The starting design was a 78-residue minibinder set against a DUF4398 domain-containing protein from Candidatus Uhrbacteria. Nothing here was made or assayed, so all structures and binding effects are computed predictions.

Target sequence: MSKLTIALLTMALLGAGCLSKTPTTSNAPTSVQNQMNGIASSQEVLRAHGLLLVEAKTKGVDPYQVDDWRERGQQTSTLIQEGKYDEATREIEALNAEIRAFLDAME

Starting binder: GYIEAEAEAGGKKLTAKFEYDPDDEFLDPYIMLLLNGLRVQDPTVKKATVTIVPDDDGEEEEYELKFEFVGNKWKQIN

Predicted complex (target, then binder):
């Protein structure tokens, strides 16, 4: 659990290979940081989404319902491909809240 | 299990990795996030190999997917 490594964090080292670019900034580029933060946020909510689907299957939720939730989560792949990570995160969060409410209502 | 993306650009190998739950079959957005992450680190990346490595609990085998960045989108080529 504590070894969950978001791959983007492990690629950050810049040895001698960064000499091919002109030096234009004194700090890490804000655009790179924003994109990495958006990617990490989306990964977090997608992992929670996957765990909710596993929980739903374990509790015997109708497979068609579980498939509907899964497909709705997969539809965010277009947003992710376009780099719209905040939008993807918000959609997955809303979906996760819907799934959790459904699971909480089960007895 | 885990998903690992690899690419080579400018004589350098880039890798990215993400762990997933063994029962989770919801991989497409994870794959896109890893691929986009490679290009955030090095925008010259145009090709990548993604390896899906399930947990070693006996049933599923690891497999590879190959992607190419064309027209500002990642497309699977295998």
């Amino acid at each position: 659990m504590s070894k969950l490594t978001i791959a983007l964090l492990t690629m950050a080292l810049l040895g001698a290979g960064c000499l091919s670019k002109t030096p234009t900034t004194s700090n890490a580029p804000t655009s790179v940081q924003n994109q990495m933060n958006g990617i990490a946020s989306s990964q977090e909510v997608l992992r929670a989404h996957g765990l909710l689907l596993v929980e739903a299957k374990t509790k015997g939720v109708d497979p068609y319902q579980v498939d509907d939730w899964r497909e709705r989560g997969q539809q965010t792949s277009t947003l992710i491909q376009e780099g719209k990570y905040d939008e993807a995160t918000r959609e997955i969060e809303a979906l996760n809240a819907e799934i959790r409410a459904f699971l909480d209502a089960m007895e | 299990g885990y998903i690992e993306a690899e690419a080579e650009a400018g004589g350098k190998k880039l890798t990215a990795k993400f762990e997933y739950d063994p029962d989770d079959e919801f991989l497409d957005p994870y794959i896109m996030l890893l691929l986009n992450g490679l290009r955030v680190q090095d925008p010259t990346v145009k090709k990548a190999t993604v390896t899906i490595v399930p947990d070693d609990d006996g049933e599923e085998e690891e497999y590879e997917l190959k992607f190419e960045f064309v027209g500002n989108k990642w497309k699977q080529i295998n």

The binder laid its first helix across a helical face of the target. At the center, binder L33 sat among target I39, S42, Q43, I80 and Y85, while binder N36 hydrogen-bonded to Y85 and the I80 backbone. Toward one end, binder V40 met target V32, Q35 and M36. Toward the other, binder F26, P29 and Y30 gathered around target L46, with Y30 also hydrogen-bonding to its backbone. The binder's strands added contacts with target Q43, R47 and Q81.

## Variant 1: T15V and L38K

Neither binder T15, on the second strand, nor L38, on the first helix, had a lasting contact with the target. The pair was strongly disfavored by the calculation, which could not place the variant reliably. Interface contacts do not explain this; perhaps a charge in place of leucine disturbed the binder's own fold.

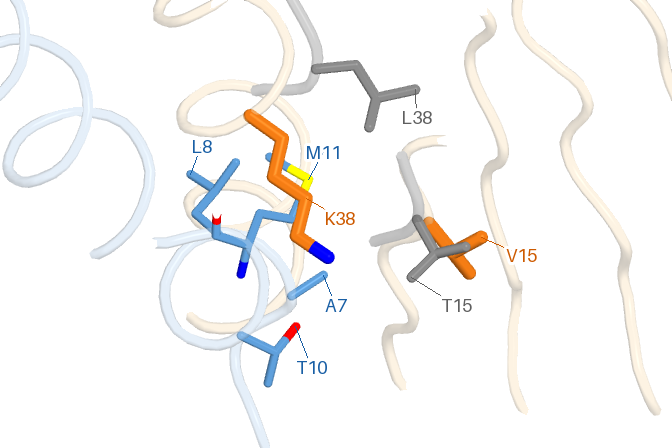
T15V and L38K overlaid on the earlier pose near target A7, L8, T10 and M11, with old side chains gray, new ones orange and target residues blue. Here and below, any dashes link polar atoms that lie close in one sampled model; the discussion ignores those that don't recur across predictions.

## Variant 2: F18W and W74D

Binder F18 rested against target Q43, and W74, on the fifth strand, made a backbone hydrogen bond to target Q81. Predicted affinity fell. W18 kept the Q43 contact and binder M32 reached target I80, but D74 only grazed Q81. The large tryptophan may have helped hold that strand in position, though the swaps were not separated.

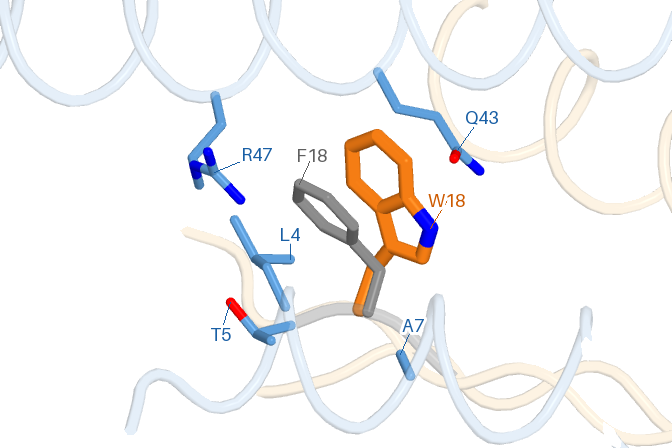
F18W with target Q43, R47 and nearby L4, T5 and A7.

## Variant 3: N36I and L38W

Binder N36 supplied the hydrogen bonds to target I80 and Y85, while L38 lay outside the interface. This variant ranked worse. I36 only brushed I39, I80 and Y85, and W38 found no partner. As the binder moved, its Q41 gained target M36, but its F18 and M32 lost Q43 and Q81. A branched, nonpolar side chain may fit poorly beside those polar groups, although W38 could also be responsible.

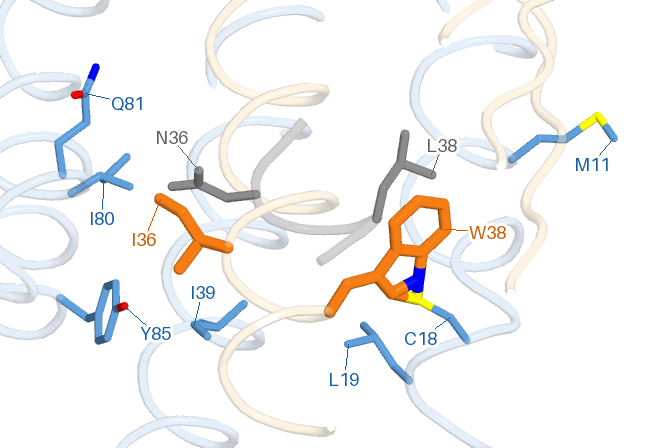
N36I and L38W with target residues including I39, I80, Q81 and Y85.

## Variant 4: V40W and Q41W

Binder V40 nestled against target V32, Q35 and M36, and neighboring Q41 skimmed target L8. The result was a large predicted loss, with no dependable binding arrangement. Adjacent tryptophans were probably more bulk than this end of the helix could accommodate.

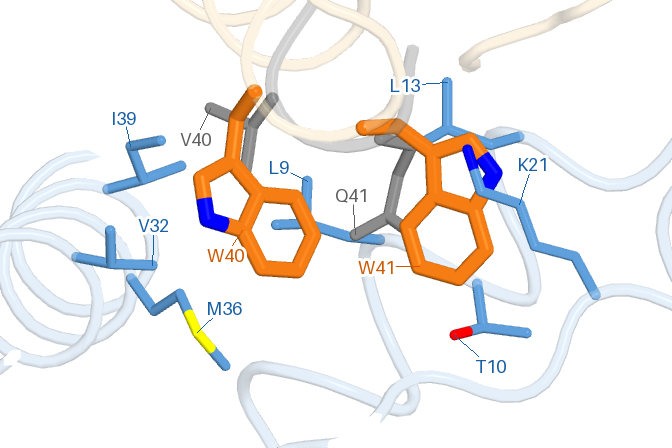
V40W and Q41W with target residues including V32, M36 and I39.

## Variant 5: L33I and Q41M

These swaps changed the binder's central leucine, surrounded by target I39, S42, Q43, I80 and Y85, and the glutamine near target L8. By the model, the variant was less likely to bind. I33 retained S42, Q43 and I80 and added L46, but lost I39 and Y85; M41 remained marginal. Isoleucine branches closer to the backbone, so it plausibly could not fill the pocket as leucine did.

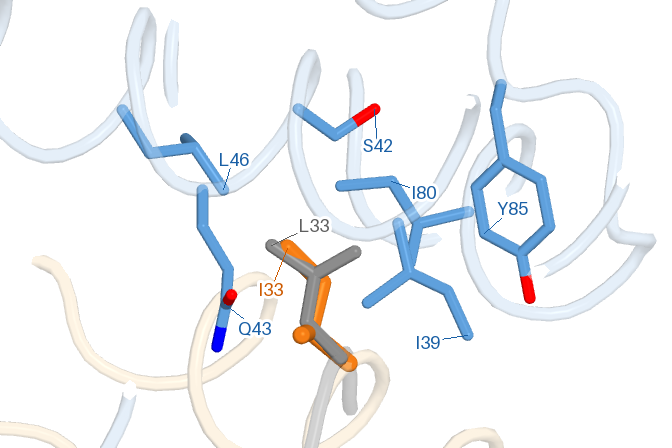
L33I among target I39, S42, Q43, L46, I80 and Y85.

## Variant 6: P29V and L33K

Binder P29 lay against target L46 and S77, a helical turn from L33 in its pocket. Predicted affinity dropped sharply, and no trustworthy complex emerged. Burying a lysine charge beside target I39 and I80 is the likeliest cause, though losing proline's rigidity may have contributed.

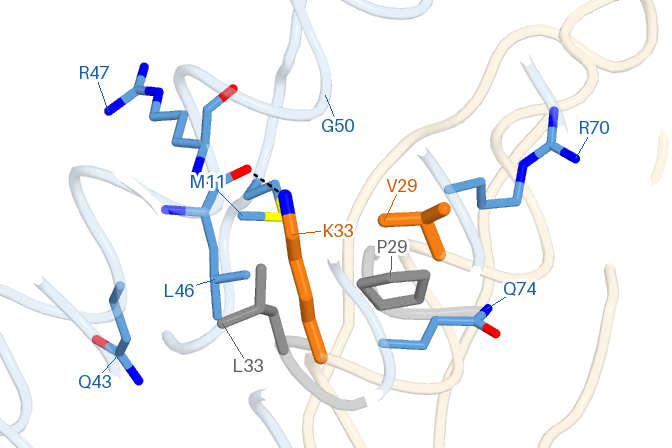
L33K and P29V with target residues including Q43, L46, R47 and Q74.

## Variant 7: F26Y and N36D

In the loop before the binder's first helix, F26 touched target L46, H49, G73 and Q74; N36 bonded to target I80 and Y85. The variant ranked far worse, and its position on the target was uncertain. Aspartate lacks asparagine's hydrogen-bond donor and would present a negative charge to the I80 backbone carbonyl, a plausible mismatch, though this pair alone could not assign the blame.

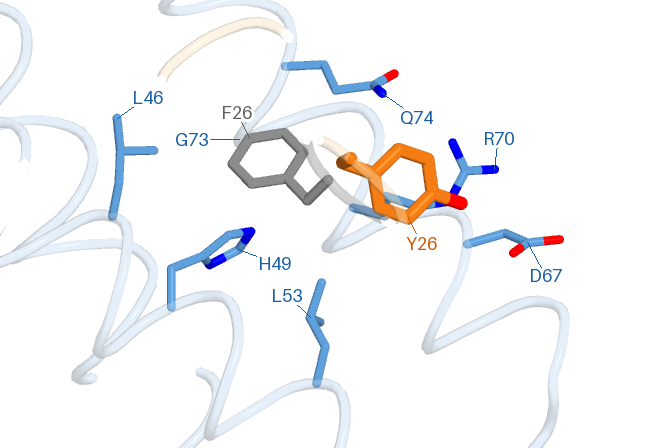
F26Y overlaid on the earlier pose, near target L46, H49, G73 and Q74.

## Variant 8: E25Y and N36H

Binder E25 was a loop residue without a regular target partner, and N36 again held its hydrogen bonds. The calculation disfavored the combination. In an altered pose, Y25 met target G50 and binder D24 formed a salt bridge with target K57, while H36 leaned on Q81 without the original bonds. The histidine ring may have been an awkward fit where the amide had sat.

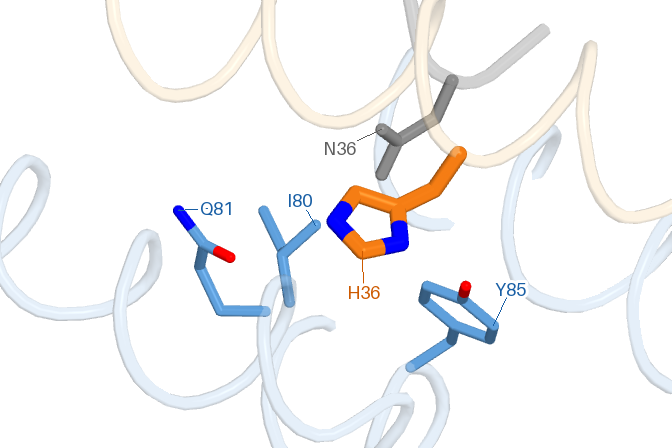
N36H beside target I80, Q81 and Y85.

## Variant 9: Q41F

Binder Q41, with its faint touch on target L8, was now changed alone. Predicted affinity was essentially unchanged. F41 made no persistent contact, although the binder resettled and its M32 reached target I80. The position apparently tolerated an aromatic ring without offering it much to rest against.

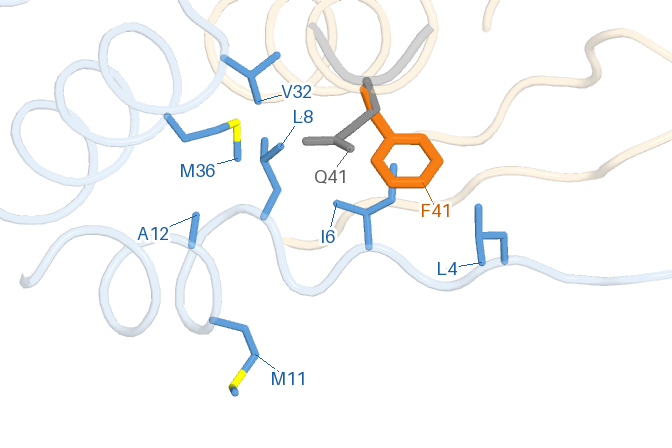
Q41F with target residues including L8, M11, V32 and M36.

## Variant 10: T15S and P29F

Binder T15 was clear of the target, whereas P29 contacted L46 and S77. The variant ranked about level with the current lead, still the starting design. S15 stayed clear, and F29 extended the proline's contacts to target Q74 and I80. Binder E25 also paired with target K57, F26 reached L53, and M32 reached I80. There was evidently room for a ring, but the contacts do not explain why it brought no predicted gain.

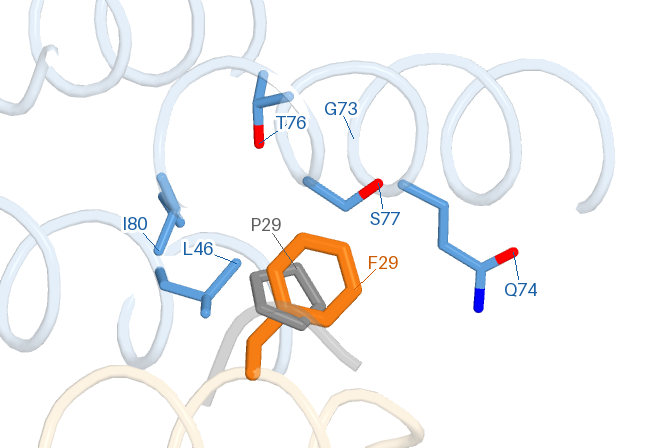
P29F with target L46, Q74, S77, I80 and their neighbors.

## Variant 11: V40S

This swap put a small polar residue where binder V40 had touched target V32, Q35 and M36. It produced a predicted loss. The binder shifted, and S40 hydrogen-bonded to Q35 but gave up V32 and M36. An exposed hydrogen bond, competing with water, probably could not repay the lost hydrophobic contact.

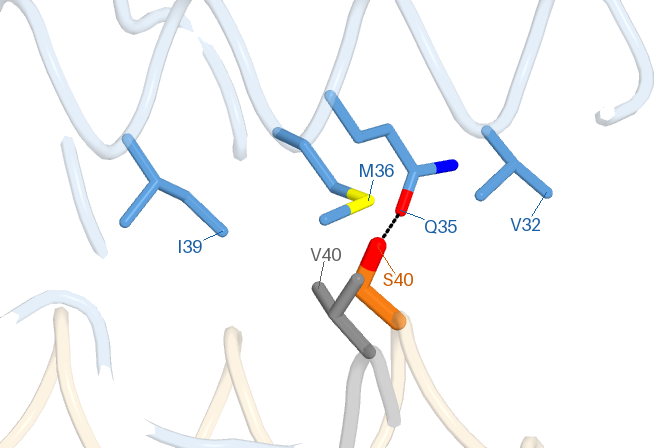
V40S facing target V32, Q35, M36 and I39.

## Variant 12: K12Q and V40M

Binder K12, on the second strand, was away from the interface, and V40 occupied the same small patch. The model made this variant less likely to bind. Q12 stayed uninvolved, while M40 kept target Q35 and M36 but lost V32. The binder moved, bringing its M32 to target I80 and its L33 to L46. With the serine result, this suggests that the patch suits a compact hydrophobic residue, though K12Q was not tested alone.

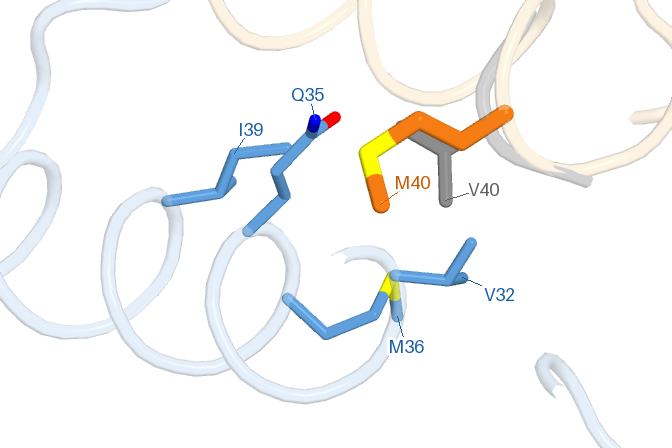
V40M facing target V32, Q35, M36 and I39.

## Variant 13: F26W

Binder F26, against target L46, H49, G73 and Q74, was given a larger ring system. The calculation was largely indifferent. W26 lay against target R70 and Q74 in an adjusted pose. The loop seemed able to trade one resting place for another, with arginine offering a reasonable surface for an aromatic.

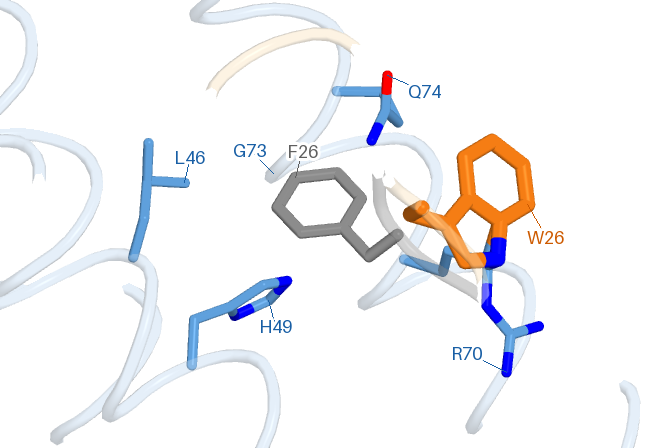
F26W near target L46, H49, R70, G73 and Q74.

## Variant 14: F26Y and N36G

Tyrosine again replaced binder F26 beside target L46 and Q74, this time with removal of the N36 side chain that bonded to I80 and Y85. Predicted affinity held about steady. The binder repositioned, with Y26 against target R70 and Q74, G36 just brushing I39 and Y85, and M32 reaching I80.

Only position 36 distinguished this from variant 7, which implicates aspartate in that large predicted loss. It also suggests that the asparagine's bonds were dispensable, and that an ill-fitting side chain there cost more than having none.

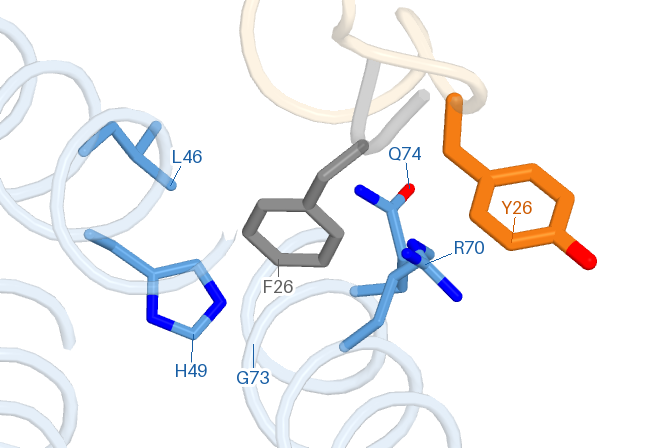
F26Y near target L46, H49, R70, G73 and Q74.

## Variant 15: M32L

Binder M32, on the first helix next to the central leucine, contacted target Q81. The swap gave a large predicted gain and became the current lead. L32 touched both S77 and Q81, and the binder settled into a new position where its D23 formed a salt bridge with target K57. Leucine is shorter and less flexible than methionine and may have seated the helix more snugly. As the only swap, it earned the credit, though the benefit could have come partly through repositioning.

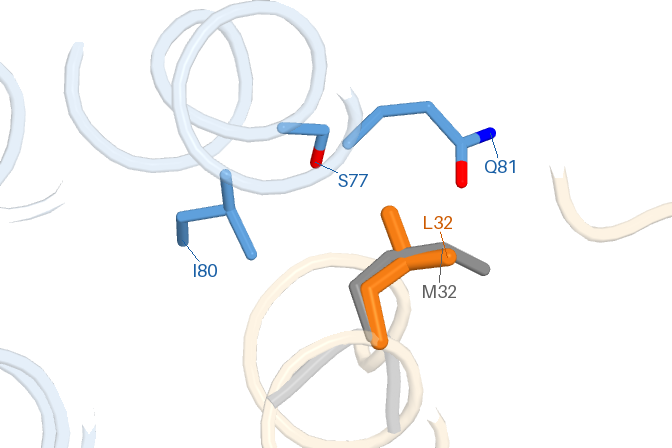
M32L beside target S77, I80 and Q81.

## Variant 16: E19D and G37A

In the L32 design, binder E19 on the second strand made a backbone hydrogen bond to target R47, and G37 on the first helix lightly touched target M36 and I39. Predicted affinity rose, and both swaps were carried forward. D19 kept only a faint contact with R47, but A37 pressed against target M11 and M36, and the adjusted pose brought binder Y20 to target L51. Alanine both favors a helix and offers a methyl group to those methionines, making it the more obvious contributor, though neither swap was isolated.

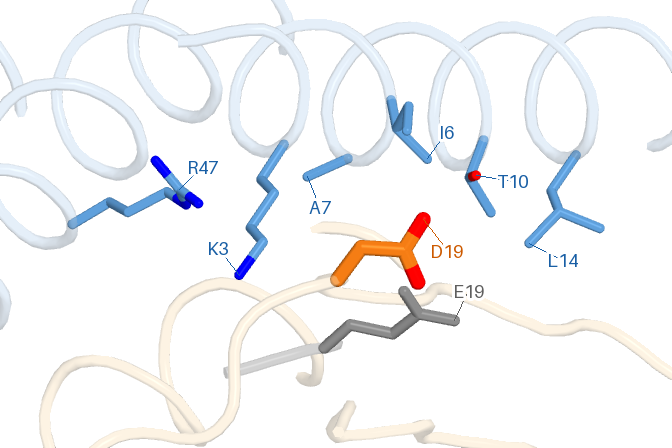
E19D with target residues including T10, L14 and R47.

## Variant 17: K46T

Binder K46 sat in a loop with no sustained target contact. Its replacement made no appreciable difference to the ranking, and the current lead was retained. T46 likewise stayed off the target, although the pose changed and binder P29 regained target S77. A position outside the interface presumably had little to contribute.

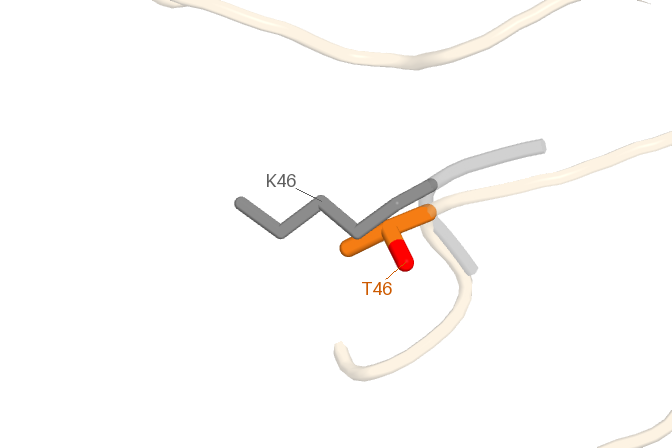
K46T, with no target residue close enough to be drawn.

## Variant 18: K17R and D21P

Binder K17, on the second strand, grazed target L14, while D21 in the following loop had no settled partner. The calculation favored this pair, and both were kept. R17 made no lasting contact and P21 only approached target R47, but their surroundings rearranged. Binder Y20 gained a backbone hydrogen bond to R47, and P22 came against R47 and G50. These replaced the packing of binder F18 against R47 and of Y20 against R47 and G50. Proline may have stiffened the loop in a useful shape, although arginine's share is unknown.

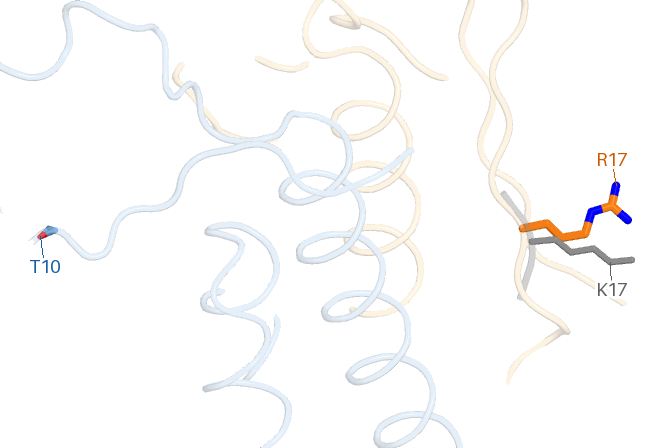
K17R near target T10.

## The resulting design and the target's preferences

The best design was variant 18, carrying K17R, E19D, D21P, M32L and G37A. It ranked far better than the start, and its interface was predicted with confidence.

Final binder: GYIEAEAEAGGKKLTARFDYPPDDEFLDPYILLLLNALRVQDPTVKKATVTIVPDDDGEEEEYELKFEFVGNKWKQIN

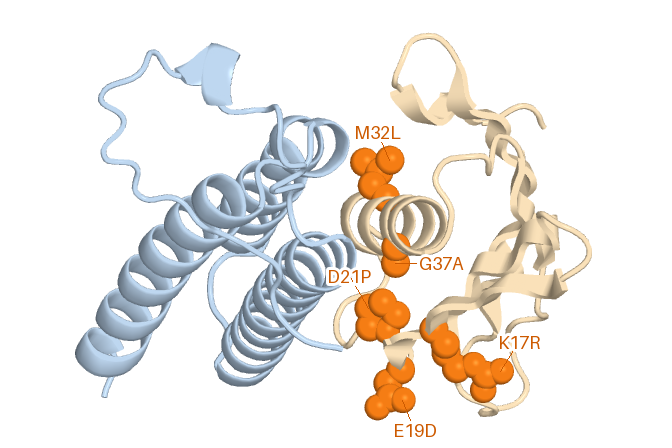
The final complex, with the target pale blue, the binder pale orange and side chains that differ from the start as orange spheres.

The predictions favor a binder helix with well-fitted aliphatic side chains: L33 in the pocket bounded by target I39, I80 and Y85, V40 against target V32, Q35 and M36, and L32 against target S77 and Q81. The last of these was the clearest single predicted gain. A37 beside target M36 was favored as part of a pair. Binder N36 suited target I80 and Y85, with glycine tolerated alongside Y26, and binder P29 and Y30 covered target L46.

In the preceding loop, the predictions accept any of the tested aromatics at binder position 26, near target R70 and Q74. They favor the proline-containing turn that sets binder Y20 and P22 against target R47. The final model also has binder D23 and E25 forming salt bridges with target R70, though E25 sits close to the like charge of D67. Binder D28 hydrogen-bonds to target Q74, F18 rests against Q43, and K73 and the W74 backbone hold Q81.

The calculations argue most directly against aspartate at binder position 36 and serine at 40. On the less certain evidence of paired swaps, they also discourage lysine or isoleucine at 33, isoleucine or histidine at 36, larger residues at 40, aspartate at 74 and replacing L38. Extra contacts alone often brought no predicted gain; the shape of the side chain making them appeared to matter more.